# Fitting a minibinder to a DUF4329 protein

The binder covers an arginine-rich surface that runs from a helix across strands to a loop containing prolines and a tryptophan. This surface belongs to the target, a DUF4329 domain-containing protein from Dinoroseobacter. All structures and binding effects here are computed, not measured.

Target sequence: MAGVLAFLAGPLVAESGAAPAAELAFVKGVLAELQARSFRWDREYCGYIGYTAEGELVASRARRGTADSCLPPWPRRFDPVASYHTHGGYDPGAWSEIPSDIDIVSDAADGIDGYVATPGGRLWYIDGSERMARQICGVGCLPMDADFAPETDITVAESYSYEDLLGILSH

Starting 69-residue minibinder: RPPREGEYFLSEEEKRELFRKVAKKMGLSEELAEKFLDKFMEDYGEEDMTEEQAIQVQQDFILDELEEQ

Computed backbone of the complex, before any changes:
Amino acid sequence: MAGVLAFLAGPLVAESGAAPAAELAFVKGVLAELQARSFRWDREYCGYIGYTAEGELVASRARRGTADSCLPPWPRRFDPVASYHTHGGYDPGAWSEIPSDIDIVSDAADGIDGYVATPGGRLWYIDGSERMARQICGVGCLPMDADFAPETDITVAESYSYEDLLGILSH
Amino acid sequence: RPPREGEYFLSEEEKRELFRKVAKKMGLSEELAEKFLDKFMEDYGEEDMTEEQAIQVQQDFILDELEEQ
């Protein structure tokens, strides 16, 4: 007996626990352009990425947030598959080189993934469904804050769970 | 008297009028202000905002658009 595969109607987007290669290349470009502004103003910049009805990968216009938070408007022209944001200027005392527990919870609540750029030029992928953050590439991968000081940079893990970040950030 | 809970959110037209005032105070020409206003309303036209919230968002939006020029 052959199993019946119930195919749900909707956009055909392959979701996995790892960042899709095309999505990663695209978001690197988006975040790279925002890094200098994020450092200059010491403010987060945020938005969403997704696919048009024609399958083209697009990003919403970035919103300028605060030094430690940013909530972008939900885009009207596409259904988001991931959020993106930057972390402002280098601040090791505020753990600027890692995502926050709030970053994970926000993406998980929206049912999407996320991408975080840090002042050291690190890029993080947030798996919203697994509630995990994974370092895609390390220091210098993206444009860096001139104030980034390698000698004050702390040990940053390759991944963090939501529970790890909750414990570290003590909110 | 202080405002009550459930402060008034601006209508679409009120956001447009406020944007023009903010842009003028920031020194934009009318032509540039209208161009940026169109982009602003694409992103924020349906977002609930009080006047105070809208002023801050509009100022930040204009600064970023100017930086891209």
């Amino acid at each position: 007996m052959a199993g019946v595969l119930a195919f749900l109607a909707g956009p055909l987007v392959a979701e996995s626990g790892a960042a899709p290669a095309a999505e990663l290349a695209f978001v690197k470009g988006v975040l790279a352009e925002l890094q200098a502004r994020s450092f200059r103003w010491d403010r987060e910049y945020c938005g969403y990425i997704g696919y048009t009805a024609e399958g083209e990968l697009v990003a919403s216009r970035a919103r300028r947030g605060t030094a430690d938070s940013c909530l972008p408007p939900w885009p009207r022209r596409f259904d988001p598959v991931a959020s993106y944001h930057t972390h402002g200027g280098y601040d090791p005392g505020a753990w600027s080189e890692i995502p926050s527990d709030i970053d994970i919870v926000s993406d998980a609540a929206d049912g999407i993934d996320g991408y975080v750029a840090t002042p050291g030029g690190r890029l993080w992928y947030i798996d919203g469904s697994e509630r995990m953050a994974r370092q895609i590439c390390g220091v210098g991968c993206l444009p860096m804050d001139a104030d980034f000081a390698p000698e004050t940079d702390i040990t940053v893990a390759e991944s963090y769970s939501y529970e790890d970040l909750l414990g570290i950030l003590s909110h | 008297r202080p405002p009550r809970e459930g402060e008034y959110f601006l209508s679409e037209e009120e956001k447009r009028e406020l944007f023009r005032k903010v842009a003028k105070k920031m020194g934009l020409s009318e032509e540039l202000a209208e161009k940026f206003l169109d982009k602003f309303m694409e992103d924020y036209g349906e977002e609930d905002m009080t006047e105070e919230q809208a002023i801050q968002v509009q100022q930040d939006f204009i600064l970023d658009e100017l930086e891209e020029q």

Each trial mutates the running best and is compared with it.

## 1. Q56L

Binder Gln56, in helix 3, only grazes target Arg43. If we introduce Q56L, should we expect the binder to improve?

No, expect a steep decline. No reliable binding pose emerges, and the slight original contact does not explain why.

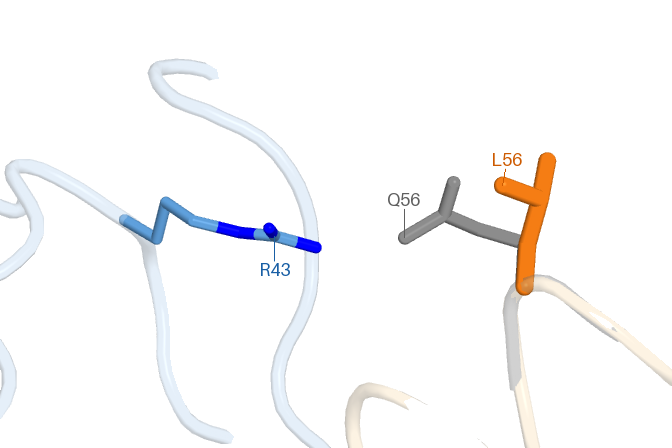
Q56L laid onto the earlier pose, with the old side chain gray, the new one orange and target Arg43 blue. Throughout, dashed lines are the polar contacts of just the one model drawn; only those that persist from model to model count as bonds in the text.

## 2. D64W

Binder Asp64, in helix 3, forms salt bridges with target Arg37 and Arg64 and a hydrogen bond with Tyr45. What happens to predicted binding in the D64W variant?

It likely stays put, so Asp64 remains. The pose shifts, and tryptophan lies against target Arg37, Tyr45, Arg61, Ala62 and Arg64. Its broad ring may make up for the lost polar bonds.

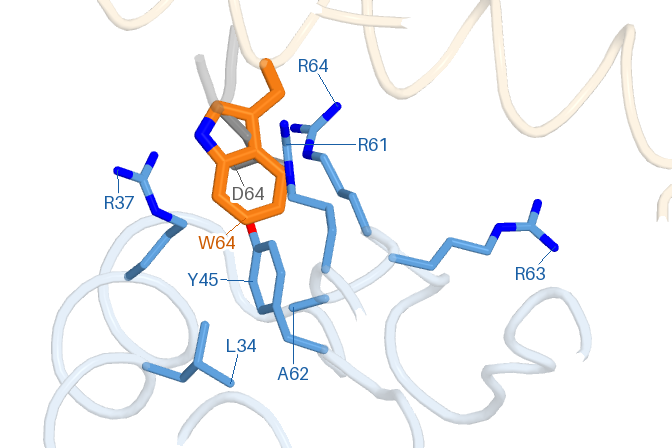
D64W with target Arg37, Tyr45, Arg61, Ala62 and Arg64.

## 3. Y44K

Binder Tyr44, in helix 2, rests against target Arg63 and Pro73. Would you expect Y44K to improve, impair or maintain binding?

It is predicted to impair binding severely, leaving no dependable pose. Lysine probably gives up the ring's packing while bringing positive charge close to arginine.

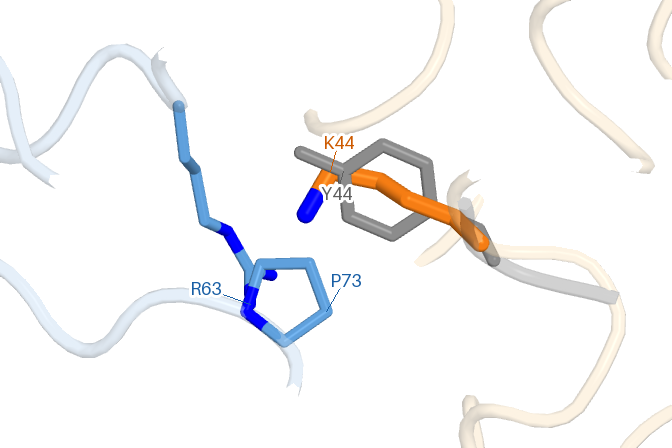
Y44K laid onto the earlier pose beside target Arg63 and Pro73.

## 4. E42K and D43E

In helix 2, binder Glu42 forms salt bridges with target Arg61 and Arg77, and binder Asp43 also pairs with Arg61. Should we expect E42K and D43E together to help?

No, expect a large decline, with no convincing pose. Reversing a charge beside arginines is a plausible cause, but neither mutation is tested alone.

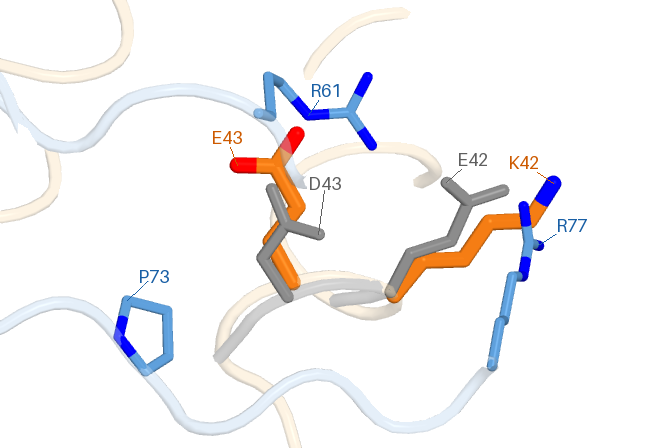
E42K and D43E laid onto the earlier pose near target Arg61, Pro73 and Arg77.

## 5. E67D

Binder Glu67, in helix 3, touches target Arg37, pairs with Arg40 and hydrogen-bonds to Trp41. What happens to modelled binding with E67D?

It likely goes down, and the pose becomes uncertain. Aspartate keeps the charge but is one carbon shorter, so it may not reach these partners.

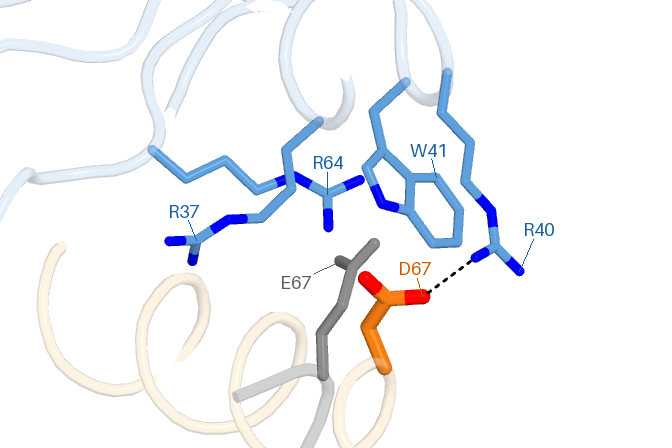
E67D with target Arg37, Arg40, Trp41 and Arg64.

## 6. D60L

Binder Asp60, in helix 3, forms a salt bridge with target Arg43 and leans on Arg64. Is D60L predicted to improve, impair or maintain binding?

It is expected to impair binding greatly, and the binder cannot be placed reliably. Leucine's inability to pair with arginine is a probable reason.

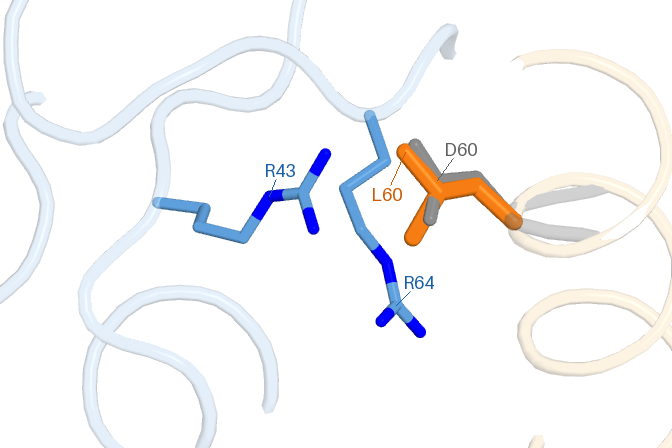
D60L laid onto the earlier pose near target Arg43 and Arg64.

## 7. E47Y

Binder Glu47, in the loop between helices 2 and 3, forms a salt bridge with target Arg63. If we introduce E47Y, should we expect an improvement?

No, expect a decline. In a shifted pose, tyrosine meets target Ser60, Pro73, Trp74 and Pro75 and hydrogen-bonds to the Arg61 backbone. These contacts do not explain the decline, though the bulky ring may be awkward to accommodate.

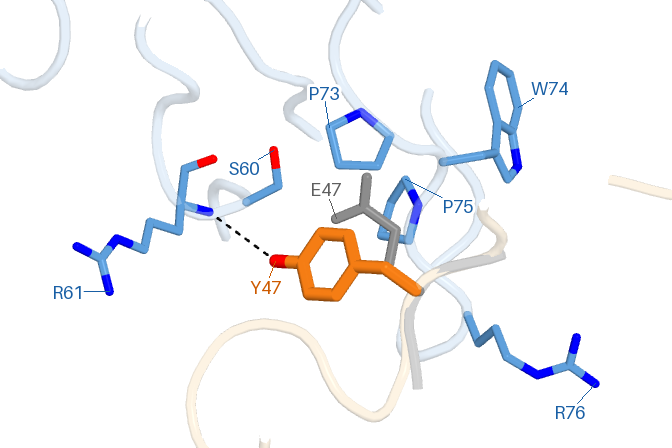
E47Y near target Ser60, Arg61 and Pro73 through Arg76, with the old binder laid onto the new pose.

## 8. E47S

Binder Glu47 still pairs with target Arg63. What happens to computed binding in the E47S variant?

It likely goes up, and this becomes the running best. Serine only brushes target Pro73 through Arg76, but the pose shifts. The backbone of binder Glu42 now hydrogen-bonds to target Arg77, and that of binder Glu46 to the target's Arg76 backbone. A small residue may let the two loops settle together.

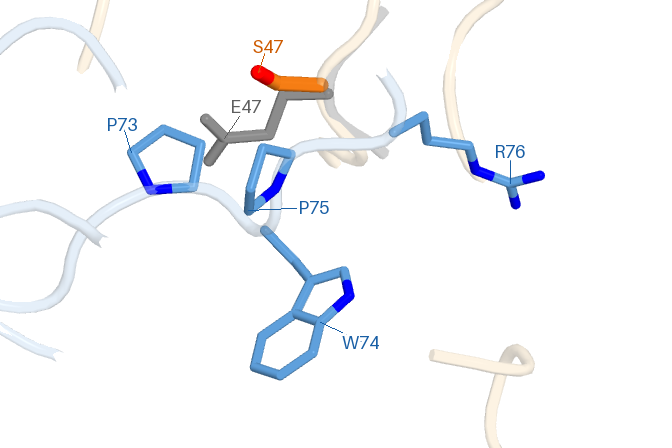
E47S near target Pro73 through Arg76, with the old binder laid onto the new pose.

## 9. E46N

Besides its backbone bond to target Arg76, binder loop residue Glu46 now has a salt bridge with target Arg77. Would you expect E46N to improve, impair or maintain binding?

It is predicted to maintain binding, so Glu46 stays. Asparagine loses the salt bridge but keeps the backbone bond, suggesting that charge is dispensable here.

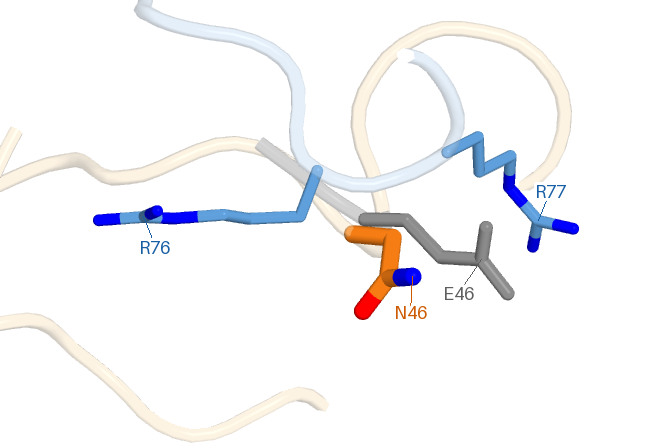
E46N with target Arg76 and Arg77.

## 10. D60Q

In the current pose, binder Asp60 pairs with target Arg63. Should we expect D60Q to improve the binder?

No, expect a sharp decline, without a trustworthy pose. Polar glutamine fares badly just as leucine does, which points to a need for negative charge.

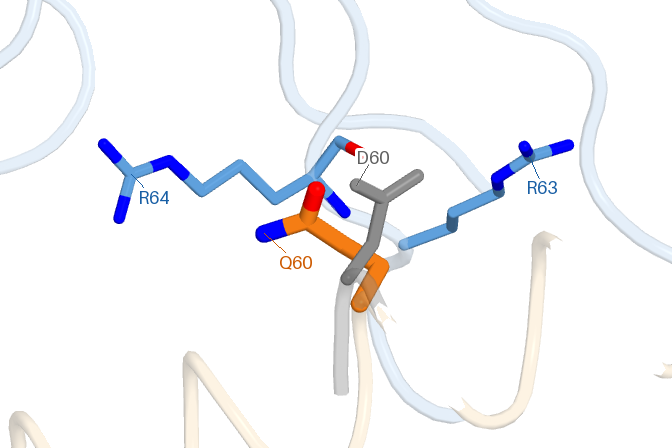
D60Q with target Arg63 and Arg64.

## 11. D64S

Binder Asp64 now bridges target Arg37 and Arg61 and touches Arg64. What happens to predicted binding with D64S?

It likely falls a long way, and no clear pose emerges. Serine presumably supplies neither aspartate's charge nor tryptophan's compensating surface.

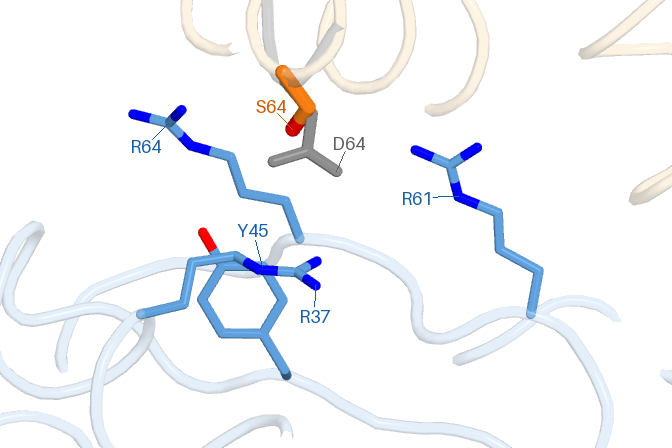
D64S laid onto the earlier pose near target Arg37, Tyr45, Arg61 and Arg64.

## 12. E68Q

Binder Glu68, at the end of helix 3, lies against target Arg37. Would you expect E68Q to improve, impair or maintain binding?

It is predicted to improve binding, and it joins the running best. Glutamine makes only glancing contact with target Arg37 and Arg61, which leaves the gain unexplained. Removing a charge may ease repulsion within this acidic helix.

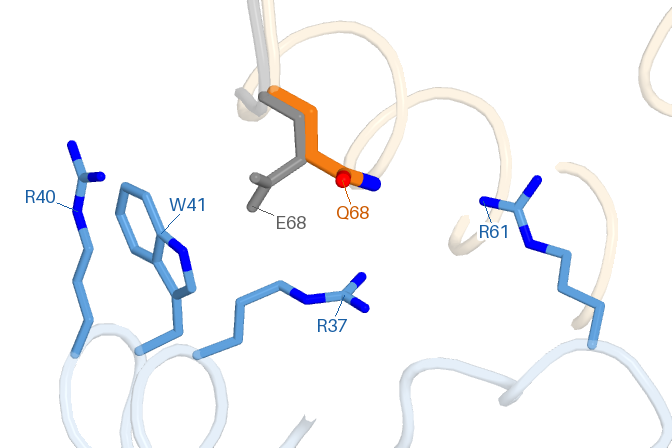
E68Q with target Arg37, Arg40, Trp41 and Arg61.

## 13. D48Y

Binder loop residue Asp48 shares a backbone hydrogen bond with target Trp74 and a salt bridge with Arg76. If we introduce D48Y, should we expect a gain?

No, expect a large decline, with no credible pose. Losing the salt bridge may be costly in this particular sequence.

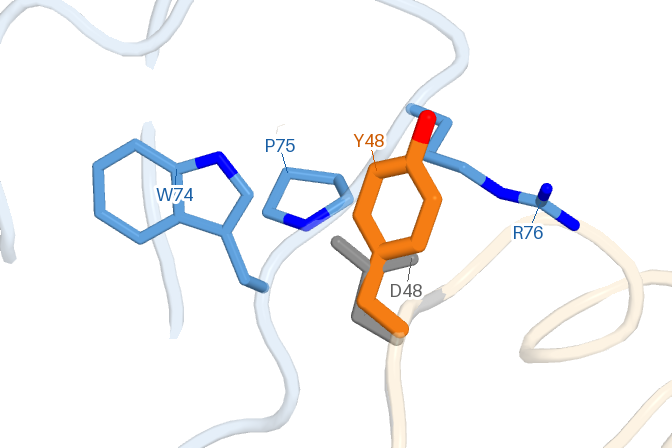
D48Y laid onto the earlier pose near target Trp74, Pro75 and Arg76.

## 14. D48Y and Q53E

Binder Asp48 still holds target Trp74 and Arg76, while binder Gln53, in helix 3, skims target Leu71. What happens to modelled binding when D48Y comes with Q53E?

It likely rises greatly, and both mutations enter the running best. Binder Tyr48 keeps the backbone bond and spreads over target Trp74, Pro75 and Arg76. Binder Arg1 now touches target Leu71 and uses its backbone to hydrogen-bond with Pro72 and the target's own Tyr48.

Set against trial 13, Q53E turns a predicted loss into a gain, yet binder Glu53 has no lasting target contact. It may act indirectly, perhaps by positioning the binder's N-terminus. Its effect without D48Y is unknown.

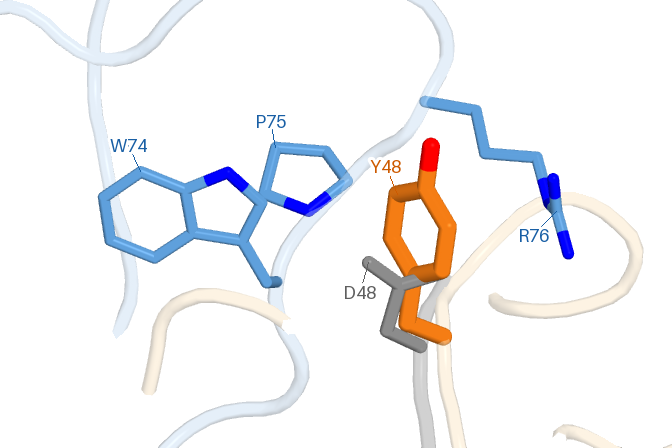
D48Y with target Trp74, Pro75 and Arg76.

## 15. E46A

Binder Glu46 now rests on target Arg76 and bonds to it through its own backbone. Would you expect E46A to improve, impair or maintain binding?

It is predicted to impair binding severely. Alanine still touches Arg76, but the hydrogen bond disappears, as do binder Arg1's new contacts. A polar side chain may help this loop hold its shape.

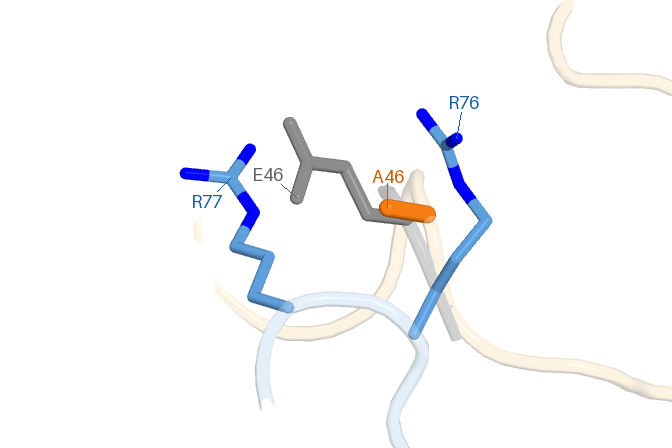
E46A with target Arg76 and Arg77.

## 16. P2S

Binder Pro2, in the N-terminal loop, sits against target Trp74 and Asp110. Should we expect P2S to help?

No, expect no meaningful change, so Pro2 stays. Serine keeps the Trp74 contact and hydrogen-bonds to Asp110, while binder Gln68 loses its hold on target Arg37. The gains and losses may cancel.

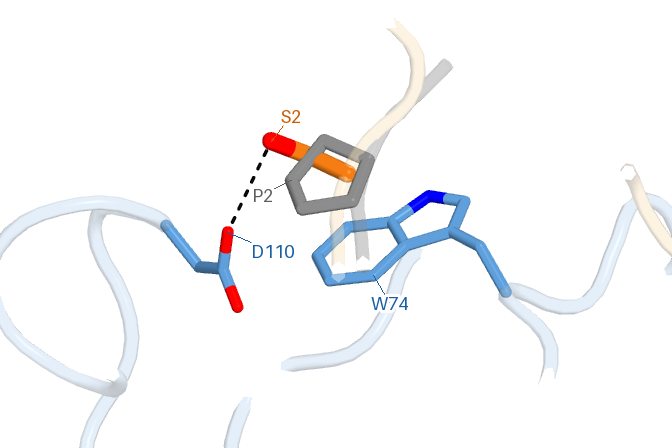
P2S with target Trp74 and Asp110.

## 17. D43E and E65F

Binder Asp43 in helix 2 and Glu65 in helix 3 both form salt bridges with target Arg61. What happens to computed binding with D43E and E65F?

It likely drops steeply. The new glutamate still lies against Arg61 and phenylalanine hardly reaches it, but both salt bridges vanish. That loss probably matters, although neither mutation can be singled out.

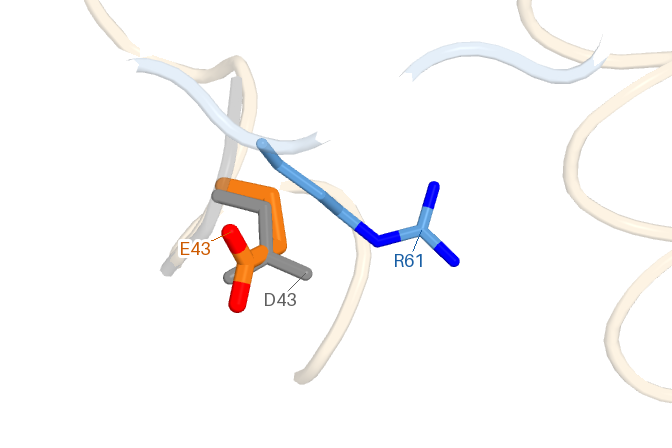
D43E with target Arg61.

## 18. E46D

Binder Glu46 still touches and hydrogen-bonds to target Arg76. Is E46D predicted to improve, impair or maintain binding?

It is expected to maintain binding, and the running best stands. Aspartate keeps both contacts and adds a salt bridge with target Arg77, again suggesting that this charge pair contributes little.

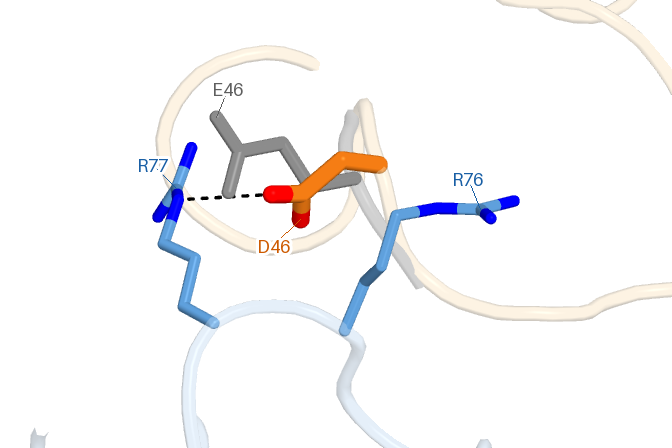
E46D with target Arg76 and Arg77.

## What this target wants

The overall best design carries E47S, D48Y, Q53E and E68Q, and is predicted to bind far better than the starting design.

Final sequence: RPPREGEYFLSEEEKRELFRKVAKKMGLSEELAEKFLDKFMEDYGESYMTEEEAIQVQQDFILDELEQQ

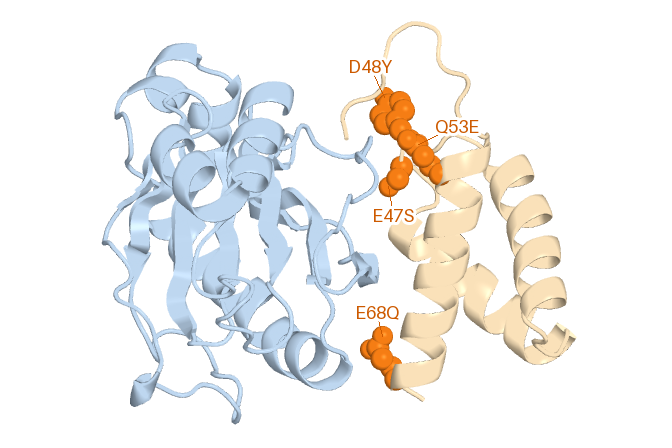
The final complex, with the target pale blue, the binder pale orange and side chains that differ from the start as orange spheres.

The predictions favor well-placed acids facing the target's arginines: binder Asp60 at Arg63, Asp64 between Arg37 and Arg61, and the longer Glu67 at Arg64. Binder Asp43 and Glu65 also pair with target Arg61, though their separate contributions are untested.

Along the target's proline-rich loop, they favor aromatic rings at binder positions 44 and 48, the latter only alongside Glu53. A small serine suits position 47, and a polar side chain, charged or not, suits 46. The binder's N-terminus adds contacts along the same target loop, while at the other end neutral Gln68 is preferred to glutamate.

The changes to avoid, by these predictions, are lysine at binder position 44, alanine at 46, tyrosine at 47, leucine at 56, neutral replacements at 60, serine at 64 and a shortened acid at 67. The pairs E42K with D43E and D43E with E65F are also disfavored.